Scientist: The target is a DUF7344 domain-containing protein from Haladaptatus: MTNSPNVSDDTTAQLDQIFDILAHNHRRHALSYLIARDDGVASITELLECVGESAPDGVTGDTDSESTKNLQLSLTHIHLPKMDAAGIIDYDTRSETAHYHETRRLEQYLALAEKIGVQG

The starting antibody Fv, numbered sequentially along each chain, is: VH: EVQLVESGAEVKKPGASVKVSCKASGYTFTDYSIHWVRQAPGQRLEWMGWIATLLGYTKYSQKFQDRVTITRDTSASTAYMELSSLRSEDTAIYYCARTKSPGKFITRFGGLNALAYWGQGTLVTVSS VL: QSALTQPASVSGSPGQSITISCTGTSSDSVLFHLVSWFQQHPGKAPKLMLYDANRRASGVSSRFSGSKSGNTASLTISGLQAEDEADYYCSSPGSNNARVFGGGTKLTVL

Co-folded model of the target and the binder:
């Protein structure tokens, strides 16, 4: 049994938590959008639009509808709760909004991740 | 009070270069990005590029990327835009503008928030 | 670079409401939640009127409002006044961390 530090002011635990949050492209896209909002607030609908696949191309079948439903489930049940538990956002399930809290180190690392992706 | 004060009007010949300065005051210069936007007489606003002032990262409009260089001097709280190989159609007013919200780093949408503060504009005239 | 399409001109009488559209060719409709609107009087620098589609900048009259629907952002001016006569530009993030401006709309108050 290991000593497990809680989420605290410990720099090592904070760094690991930031990288864990940034390890998924949907979380990076959602955060990039939230950071661009002047008040740091977005609805779940806006975040789905931001991270979601292109609008369905019409009547091609259920794949786009199922992909959208799966994305909504992962965003609302996995990604937003994970970012909320890390203290990066406040996720309000009642109002269906997320509020980003400025985190300079996270923004610095997110910018690096976006630059590496752009150069590739 | 946030202020952006640009350098004075310039008259240039075709083929020359121009360097316009934008002195910032009233805020922490490295916390916000600076954009450059020009407007030829009677024409639309045209985005040229921007700089994340802390680390000096830049992005340029595809139209200008071969001729524009945006730099800054953090100790002087001043941004610069240099346009080379001037042509008569480069005759325009050149504005610097600062974002409304802090934006130290370039992310997917970051640094692209609203342009709330504008310099007075610098008229650059290119004539033979 | 992507373009934003605005009508070249609109006109209205004092007291009327007018709407200026800004339509993009981008497939990313989310970018239109980040549209800004600028007012520019002759010989002056642009003034930020709206940001994030529908937020008013500090000191801007409540007669100015904004919205977005898909790839179209709209600026509405109610209670039109002579001082509203100006050029109006929309602007949004574009691809590749670029910023895009619309072609501008000249508002005439008759």
């Amino acid at each position: 049994m290991t000593n497990s530090p809680n989420v605290s002011d410990d720099t090592t635990a904070q760094l690991d938590q930031i990288f864990d949050i940034l390890a998924h492209n949907h979380r990076r896209h959602a955060l990039s959008y939230l950071i661009a909002r002047d008040d740091g607030v977005a609805s779940i609908t806006e975040l789905l639009e931001c991270v979601g696949e292109s609008a369905p191309d019409g009547v091609t079948g259920d794949t786009d509808s199922e992909s959208t439903k799966n994305l909504q489930l992962s965003l609302t049940h996995i990604h937003l709760p994970k970012m909320d538990a890390a203290g990066i956002i406040d996720y309000d399930t009642r109002s269906e909004t997320a509020h980003y809290h400025e985190t300079r180190r996270l923004e610095q690392y997110l910018a690096l991740a976006e630059k590496i992706g752009v150069q590739g | 009070e946030v202020q952006l004060v640009e350098s004075g009007a310039e008259v240039k010949k075709p083929g020359a270069s121009v360097k316009v300065s934008c002195k910032a005051s009233g805020y922490t210069f490295t916390d916000y990005s600076i954009h450059w936007v020009r407007q030829a007489p009677g024409q639309r606003l045209e985005w040229m590029g921007w700089i994340a002032t802390l680390l000096g990262y830049t992005k340029y409009s595809q139209k200008f990327q071969d001729r524009v260089t945006i730099t800054r001097d953090t100790s002087a709280s001043t941004a610069y835009m240099e346009l080379s190989s001037l042509r008569s159609e480069d005759t325009a007013i050149y504005y610097c503008a600062r974002t409304k919200s802090p934006g130290k780093f370039i992310t997917r949408f970051g640094g692209l928030n609203a342009l709330a503060y504008w310099g007075q504009g610098t008229l650059v005239t290119v004539s033979s | 670079q992507s373009a934003l399409t605005q009508p070249a001109s609109v006109s209205g009488s004092p007291g009327q409401s007018i709407t200026i559209s800004c339509t993009g060719t981008s497939s990313d409709s989310v970018l239109f939640h980040l549209v800004s609107w600028f007012q520019q009087h002759p010989g002056k620098a642009p003034k930020l009127m709206l940001y994030d589609a529908n937020r008013r900048a500090s000191g801007v009259s409540s007669r100015f409002s904004g919205s977005k629907s898909g790839n179209t952002a709209s600026l509405t001016i109610s209670g039109l006044q002579a001082e509203d006569e100006a050029d109006y530009y929309c602007s949004s993030p574009g691809s590749n961390n670029a910023r895009v401006f619309g072609g501008g709309t000249k508002l005439t108050v008759l």

Colleague: Every structure and every shift in binding here comes from computation, not measurement.

Scientist: Would you keep or drop a candidate with light p.His33Leu and p.Leu34Tyr?

Colleague: Drop it; predicted binding suffers badly. In CDR-L1, His33 hydrogen-bonds to target Glu49, while Leu34 rests against target Tyr33 and Ala36. The candidate has no reliable pose, and the blame can't be divided between the substitutions.

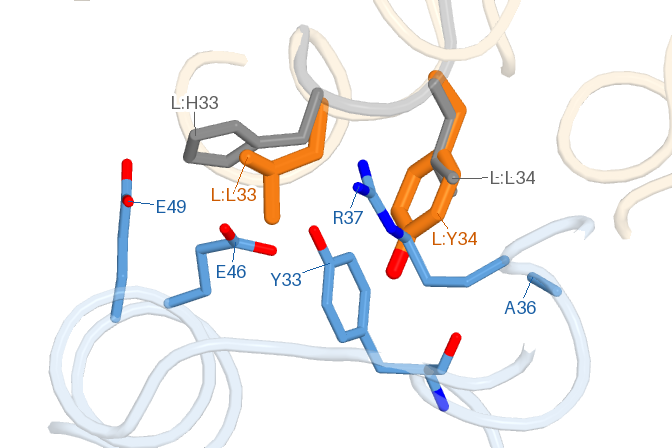
Light p.His33Leu and p.Leu34Tyr overlaid on the parent's pose near target Tyr33, Ala36 and Glu49, with old side chains gray, new ones orange and target residues blue. Here and below, any dashes link polar atoms that lie close in one sampled model; the text counts only contacts that most of the models share.

Scientist: Which way does affinity move with light p.Leu34Lys?

Colleague: Sharply downward, in the prediction. Leucine's contacts with target Tyr33 and Ala36 give way to an uncertain pose. That nonpolar patch probably tolerates a charge poorly.

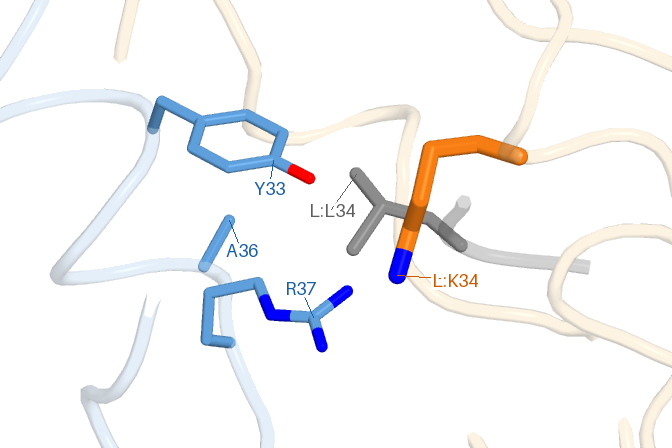
Light p.Leu34Lys with target Tyr33, Ala36 and Arg37.

Scientist: What would you anticipate from heavy p.Lys59Leu?

Colleague: A predicted improvement, making this the parent. The CDR-H2 lysine only grazes target Val118, and leucine makes no lasting contact. Heavy Arg108 newly packs against target Glu114, so the benefit may be indirect.

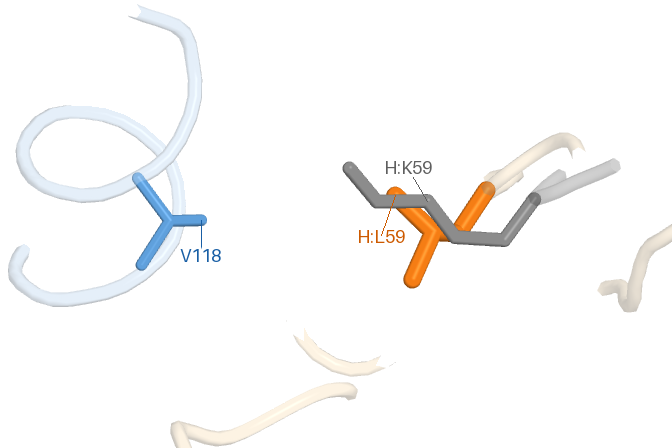
Heavy p.Lys59Leu with target Val118.

Scientist: Keep or drop light p.Ser29Gly?

Colleague: Drop it; modelled binding suffers. Glycine preserves this CDR-L1 position's backbone hydrogen bond with target Glu53 but loses serine's bond to Glu49. It may also loosen the loop.

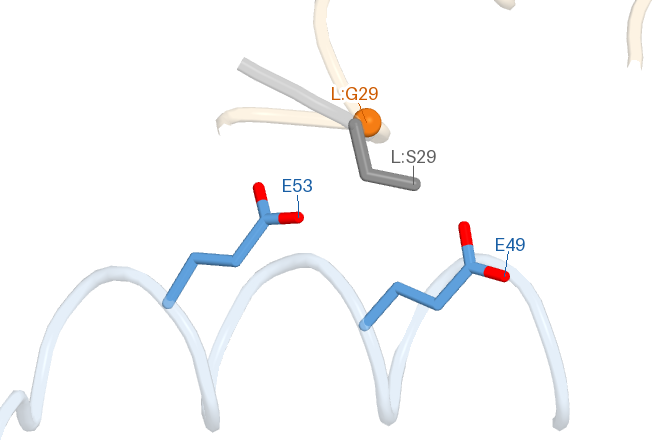
Light p.Ser29Gly with target Glu49 and Glu53.

Scientist: Where does light p.Asp52Tyr take affinity?

Colleague: Far downward, as predicted. Asp52, in CDR-L2, lies against target Arg37 and hydrogen-bonds to the backbone of Asp38. With tyrosine, no dependable pose emerges. A small acid probably suits this arginine-bearing loop better than a bulky ring.

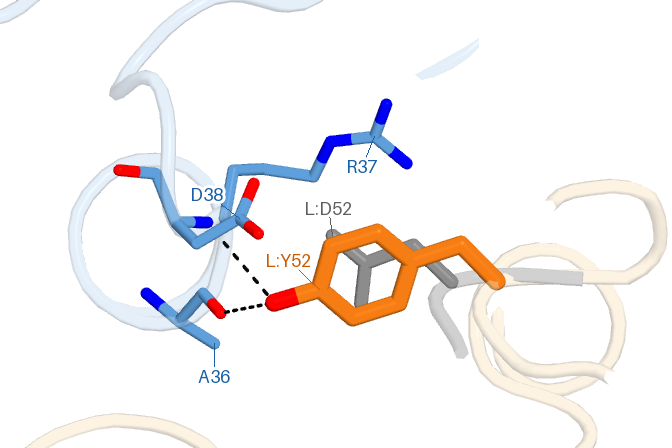
Light p.Asp52Tyr with target Ala36, Arg37 and Asp38.

Scientist: What should I expect from heavy p.Ile106Phe?

Colleague: A decline in computed binding. The CDR-H3 isoleucine just brushes target Ala111, whereas phenylalanine reaches Glu114, Lys115 and Val118. However, light Ser29 loses its bond to target Glu49, so accommodating the ring may disturb the fit elsewhere.

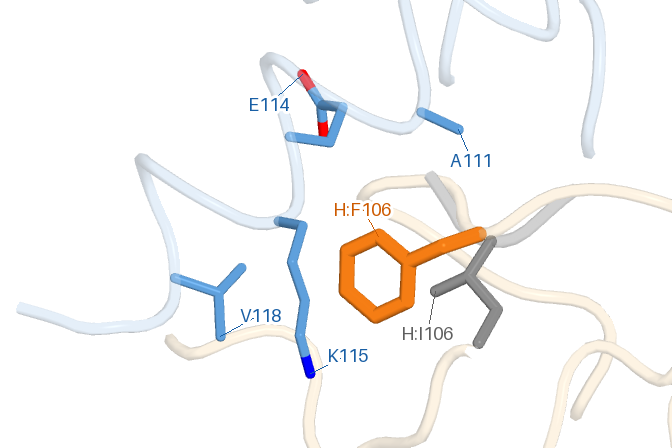
Heavy p.Ile106Phe with target Ala111, Glu114, Lys115 and Val118.

Scientist: Would you keep heavy p.Thr107His?

Colleague: No; predicted binding weakens. This CDR-H3 threonine sits against target Ala111. Histidine also touches Ile35, Glu107 and Leu110, and heavy Tyr57 meets target Lys115. Those gains don't explain the decline, though the ring may crowd a mostly nonpolar spot.

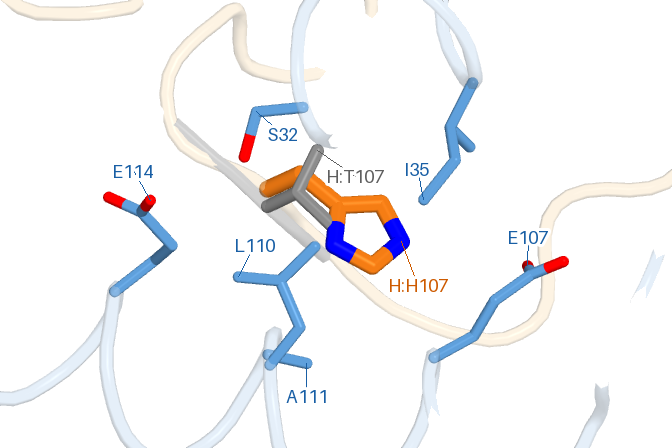
Heavy p.Thr107His with target Ile35, Glu107, Leu110 and Ala111.

Scientist: Which direction does affinity go with heavy p.Arg108His?

Colleague: Steeply downward, by prediction. From CDR-H3, arginine hydrogen-bonds to target His29 and forms a salt bridge with Glu114. Histidine yields no trustworthy pose; being shorter and mostly neutral, it probably can't link those helical residues.

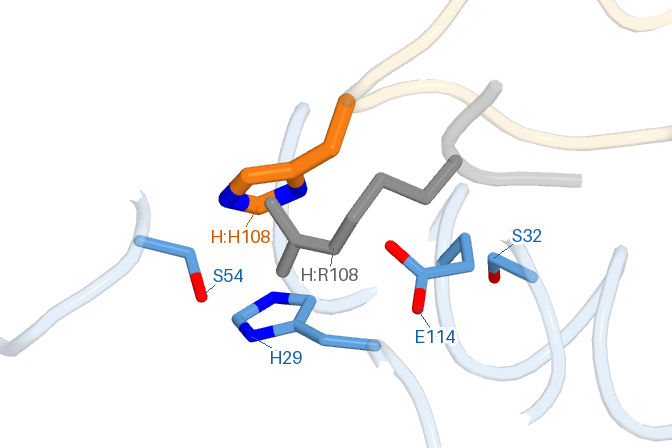
Heavy p.Arg108His with target His29, Ser32 and Glu114.

Scientist: And if you tried heavy p.Thr107Lys?

Colleague: I'd expect a large decline. Threonine's packing against target Ala111 is replaced by an unresolved pose. Both lysine and histidine fare worse here, suggesting a preference for something compact and uncharged.

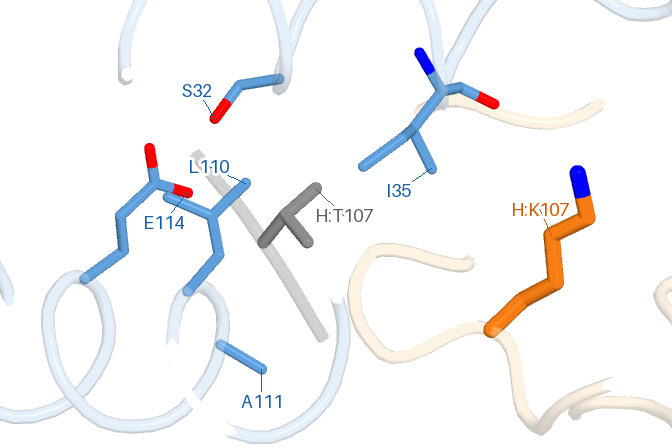
Heavy p.Thr107Lys overlaid on the parent's pose near target Ile35, Leu110 and Ala111.

Scientist: Keep or drop heavy p.Tyr57His together with light p.Tyr51Asp?

Colleague: Drop them; modelled binding suffers greatly. Heavy position 57, in CDR-H2, has no stable contact either way. Light Tyr51, a framework residue, packs against target Asp38, and aspartate puts a like charge there. The pose shifts, and heavy Lys100 stops packing on that same Asp38. Repulsion is plausible, but neither substitution is isolated.

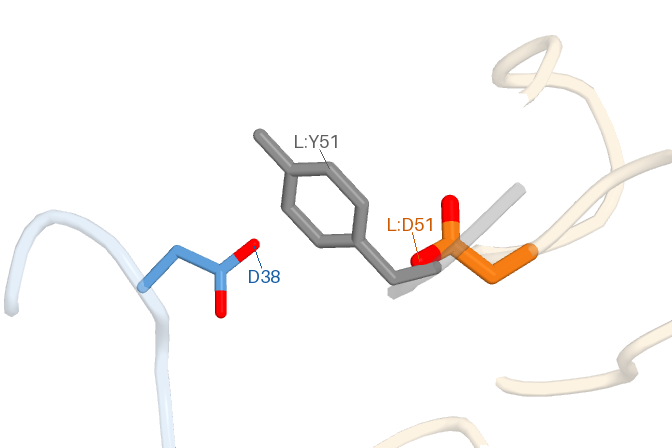
Light p.Tyr51Asp with target Asp38.

Scientist: How does affinity respond to light p.Arg55Thr?

Colleague: It's predicted to fall. This CDR-L2 arginine forms a salt bridge with target Asp39, although it also lies near the positive Arg37. Threonine holds neither, and light Ser29 loses its bonds to target Glu49 and Glu53. The bridge seems to outweigh the repulsion.

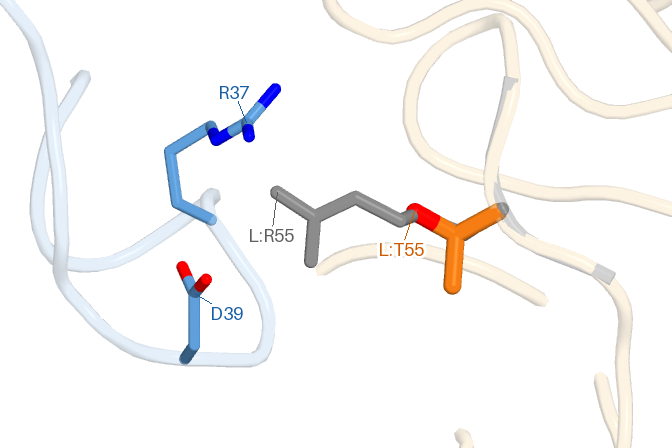
Light p.Arg55Thr with target Arg37 and Asp39.

Scientist: What do you anticipate for light p.Leu34Asp?

Colleague: A severe drop in computed binding. Leucine covers target Tyr33 and Ala36, while aspartate leaves the pose undetermined. This patch appears to reject either charge.

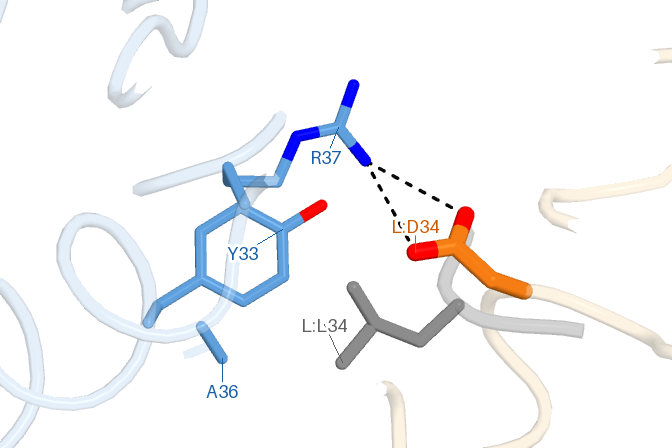
Light p.Leu34Asp with target Tyr33, Ala36 and Arg37.

Scientist: Would you keep or drop light p.Leu34Phe with light p.Tyr51Leu?

Colleague: Keep them; predicted binding improves, and this becomes the parent. Phe34 retains target Tyr33 and Ala36 and adds Arg37, while Leu51 still packs against target Asp38. Light His33 gains a hydrogen bond to target Tyr33, and light Arg55 a salt bridge to target Asp38. Some hydrogen bonds go, including light Ser29's to target Glu49 and heavy Arg108's to target His29. A broader nonpolar face at 34 may help, but the credit belongs to the pair.

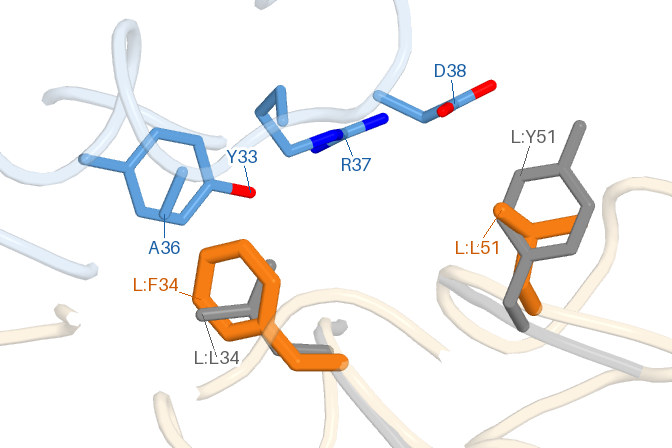
Light p.Leu34Phe and p.Tyr51Leu with target Tyr33, Ala36, Arg37 and Asp38.

Scientist: Which way does heavy p.Leu112Ala move affinity?

Colleague: Upward in the model, so it joins the parent. The CDR-H3 leucine has no persistent target contact, and alanine only skims target Ala36. Yet heavy Arg108 recovers its hydrogen bond to target His29 and its salt bridge with Glu114. Less bulk may let the loop settle better.

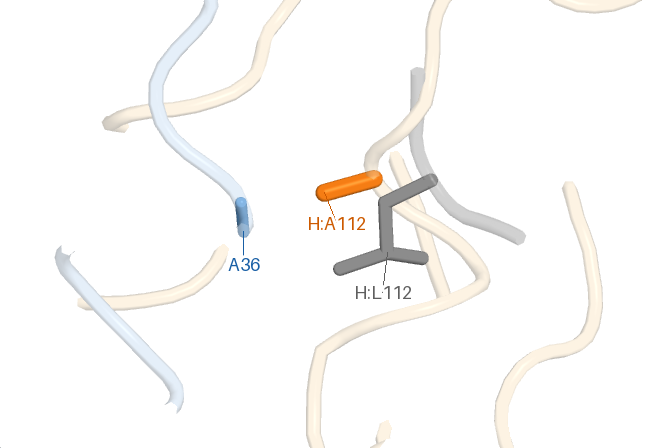
Heavy p.Leu112Ala with target Ala36.

Scientist: What outcome would you expect from light p.His33Asn?

Colleague: Essentially no predicted change, so the parent stays. Asparagine keeps histidine's hydrogen bonds to target Tyr33 and Glu49. It gives up packing against those residues and Glu46, but adds a backbone bond with Arg37, and light Ser29 regains target Glu49. The trade seems even.

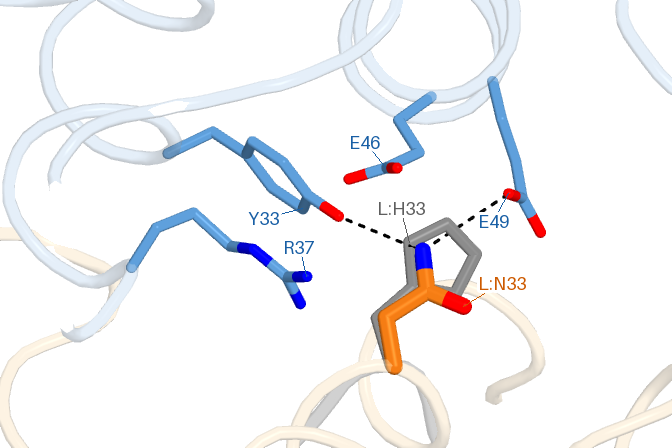
Light p.His33Asn with target Tyr33, Arg37, Glu46 and Glu49.

Scientist: Keep or drop light p.His33Leu on its own?

Colleague: Drop it; computed binding suffers. Leucine packs against target Tyr33 and Glu46 and gains the backbone bond with Arg37, but loses the hydrogen bonds to Tyr33 and Glu49. Since asparagine keeps those and holds level, they probably matter more than packing here.

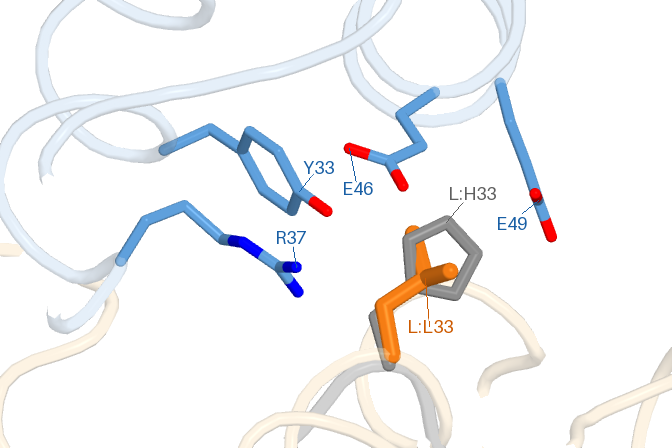
Light p.His33Leu with target Tyr33, Arg37, Glu46 and Glu49.

Scientist: Where does affinity go with light p.Val30Gly?

Colleague: A long way down, in the prediction. This CDR-L1 valine nestles among target Tyr33, Glu49, Cys50 and Glu53. Glycine offers only a backbone bond with Glu53, and light His33 stops packing against target Glu49. Removing the side chain probably leaves a hollow between the helices.

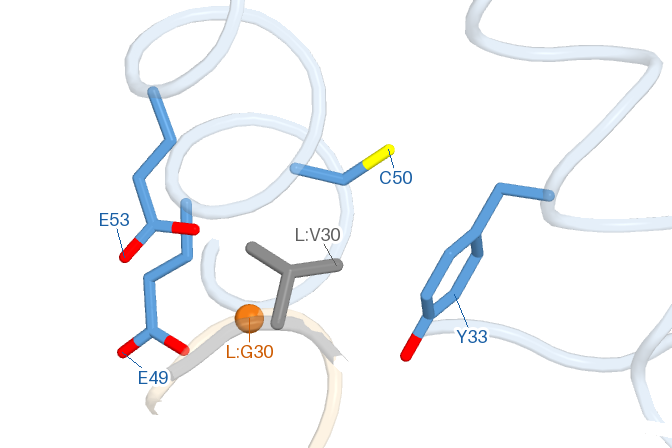
Light p.Val30Gly with target Tyr33, Glu49, Cys50 and Glu53.

Scientist: Which design comes out best overall?

Colleague: The one carrying heavy p.Lys59Leu and p.Leu112Ala with light p.Leu34Phe and p.Tyr51Leu. It has a confidently modelled interface and is predicted to bind far better than the start.

Its sequence is: VH: EVQLVESGAEVKKPGASVKVSCKASGYTFTDYSIHWVRQAPGQRLEWMGWIATLLGYTLYSQKFQDRVTITRDTSASTAYMELSSLRSEDTAIYYCARTKSPGKFITRFGGANALAYWGQGTLVTVSS VL: QSALTQPASVSGSPGQSITISCTGTSSDSVLFHFVSWFQQHPGKAPKLMLLDANRRASGVSSRFSGSKSGNTASLTISGLQAEDEADYYCSSPGSNNARVFGGGTKLTVL

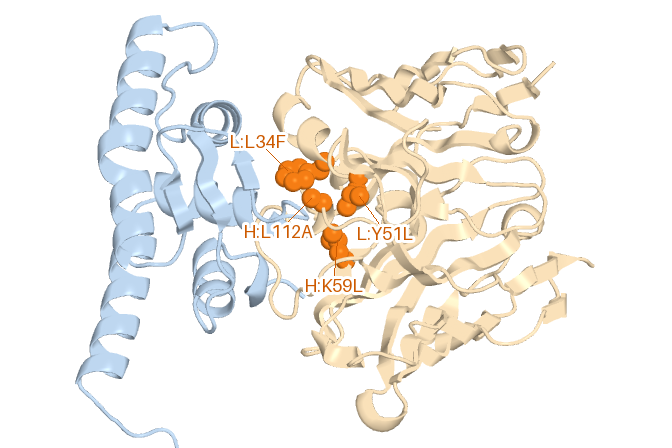
The final complex, with the target pale blue, the binder pale orange and side chains that differ from the start as orange spheres.

Scientist: So what does this target want from a binder?

Colleague: The predictions favor nonpolar cover around target Tyr33, Ala36 and Cys50, supplied by light Val30, light Phe34 and heavy Phe109, though the last is never varied. Beside them, light 33 prefers a hydrogen-bonding histidine or asparagine for target Tyr33 and Glu49, and light 29 does better as serine than glycine.

The target's Arg37 to Asp39 loop favors complementary charges: light Asp52 for the arginine, and light Arg55 and the unvaried heavy Lys100 for the aspartates. Light 51 fits there uncharged. In CDR-H3, the predictions favor Arg108 linking target His29 and Glu114, a compact Thr107 against target Leu110 and Ala111, and a small residue at 112. Away from the main contacts, heavy 59 does better as leucine than lysine.

They argue against charge at light 34, glycine at light 30, a bulky ring at light 52, larger side chains at heavy 106 or 107, and probably an acid facing target Asp38. Extra contacts alone don't ensure better predicted binding.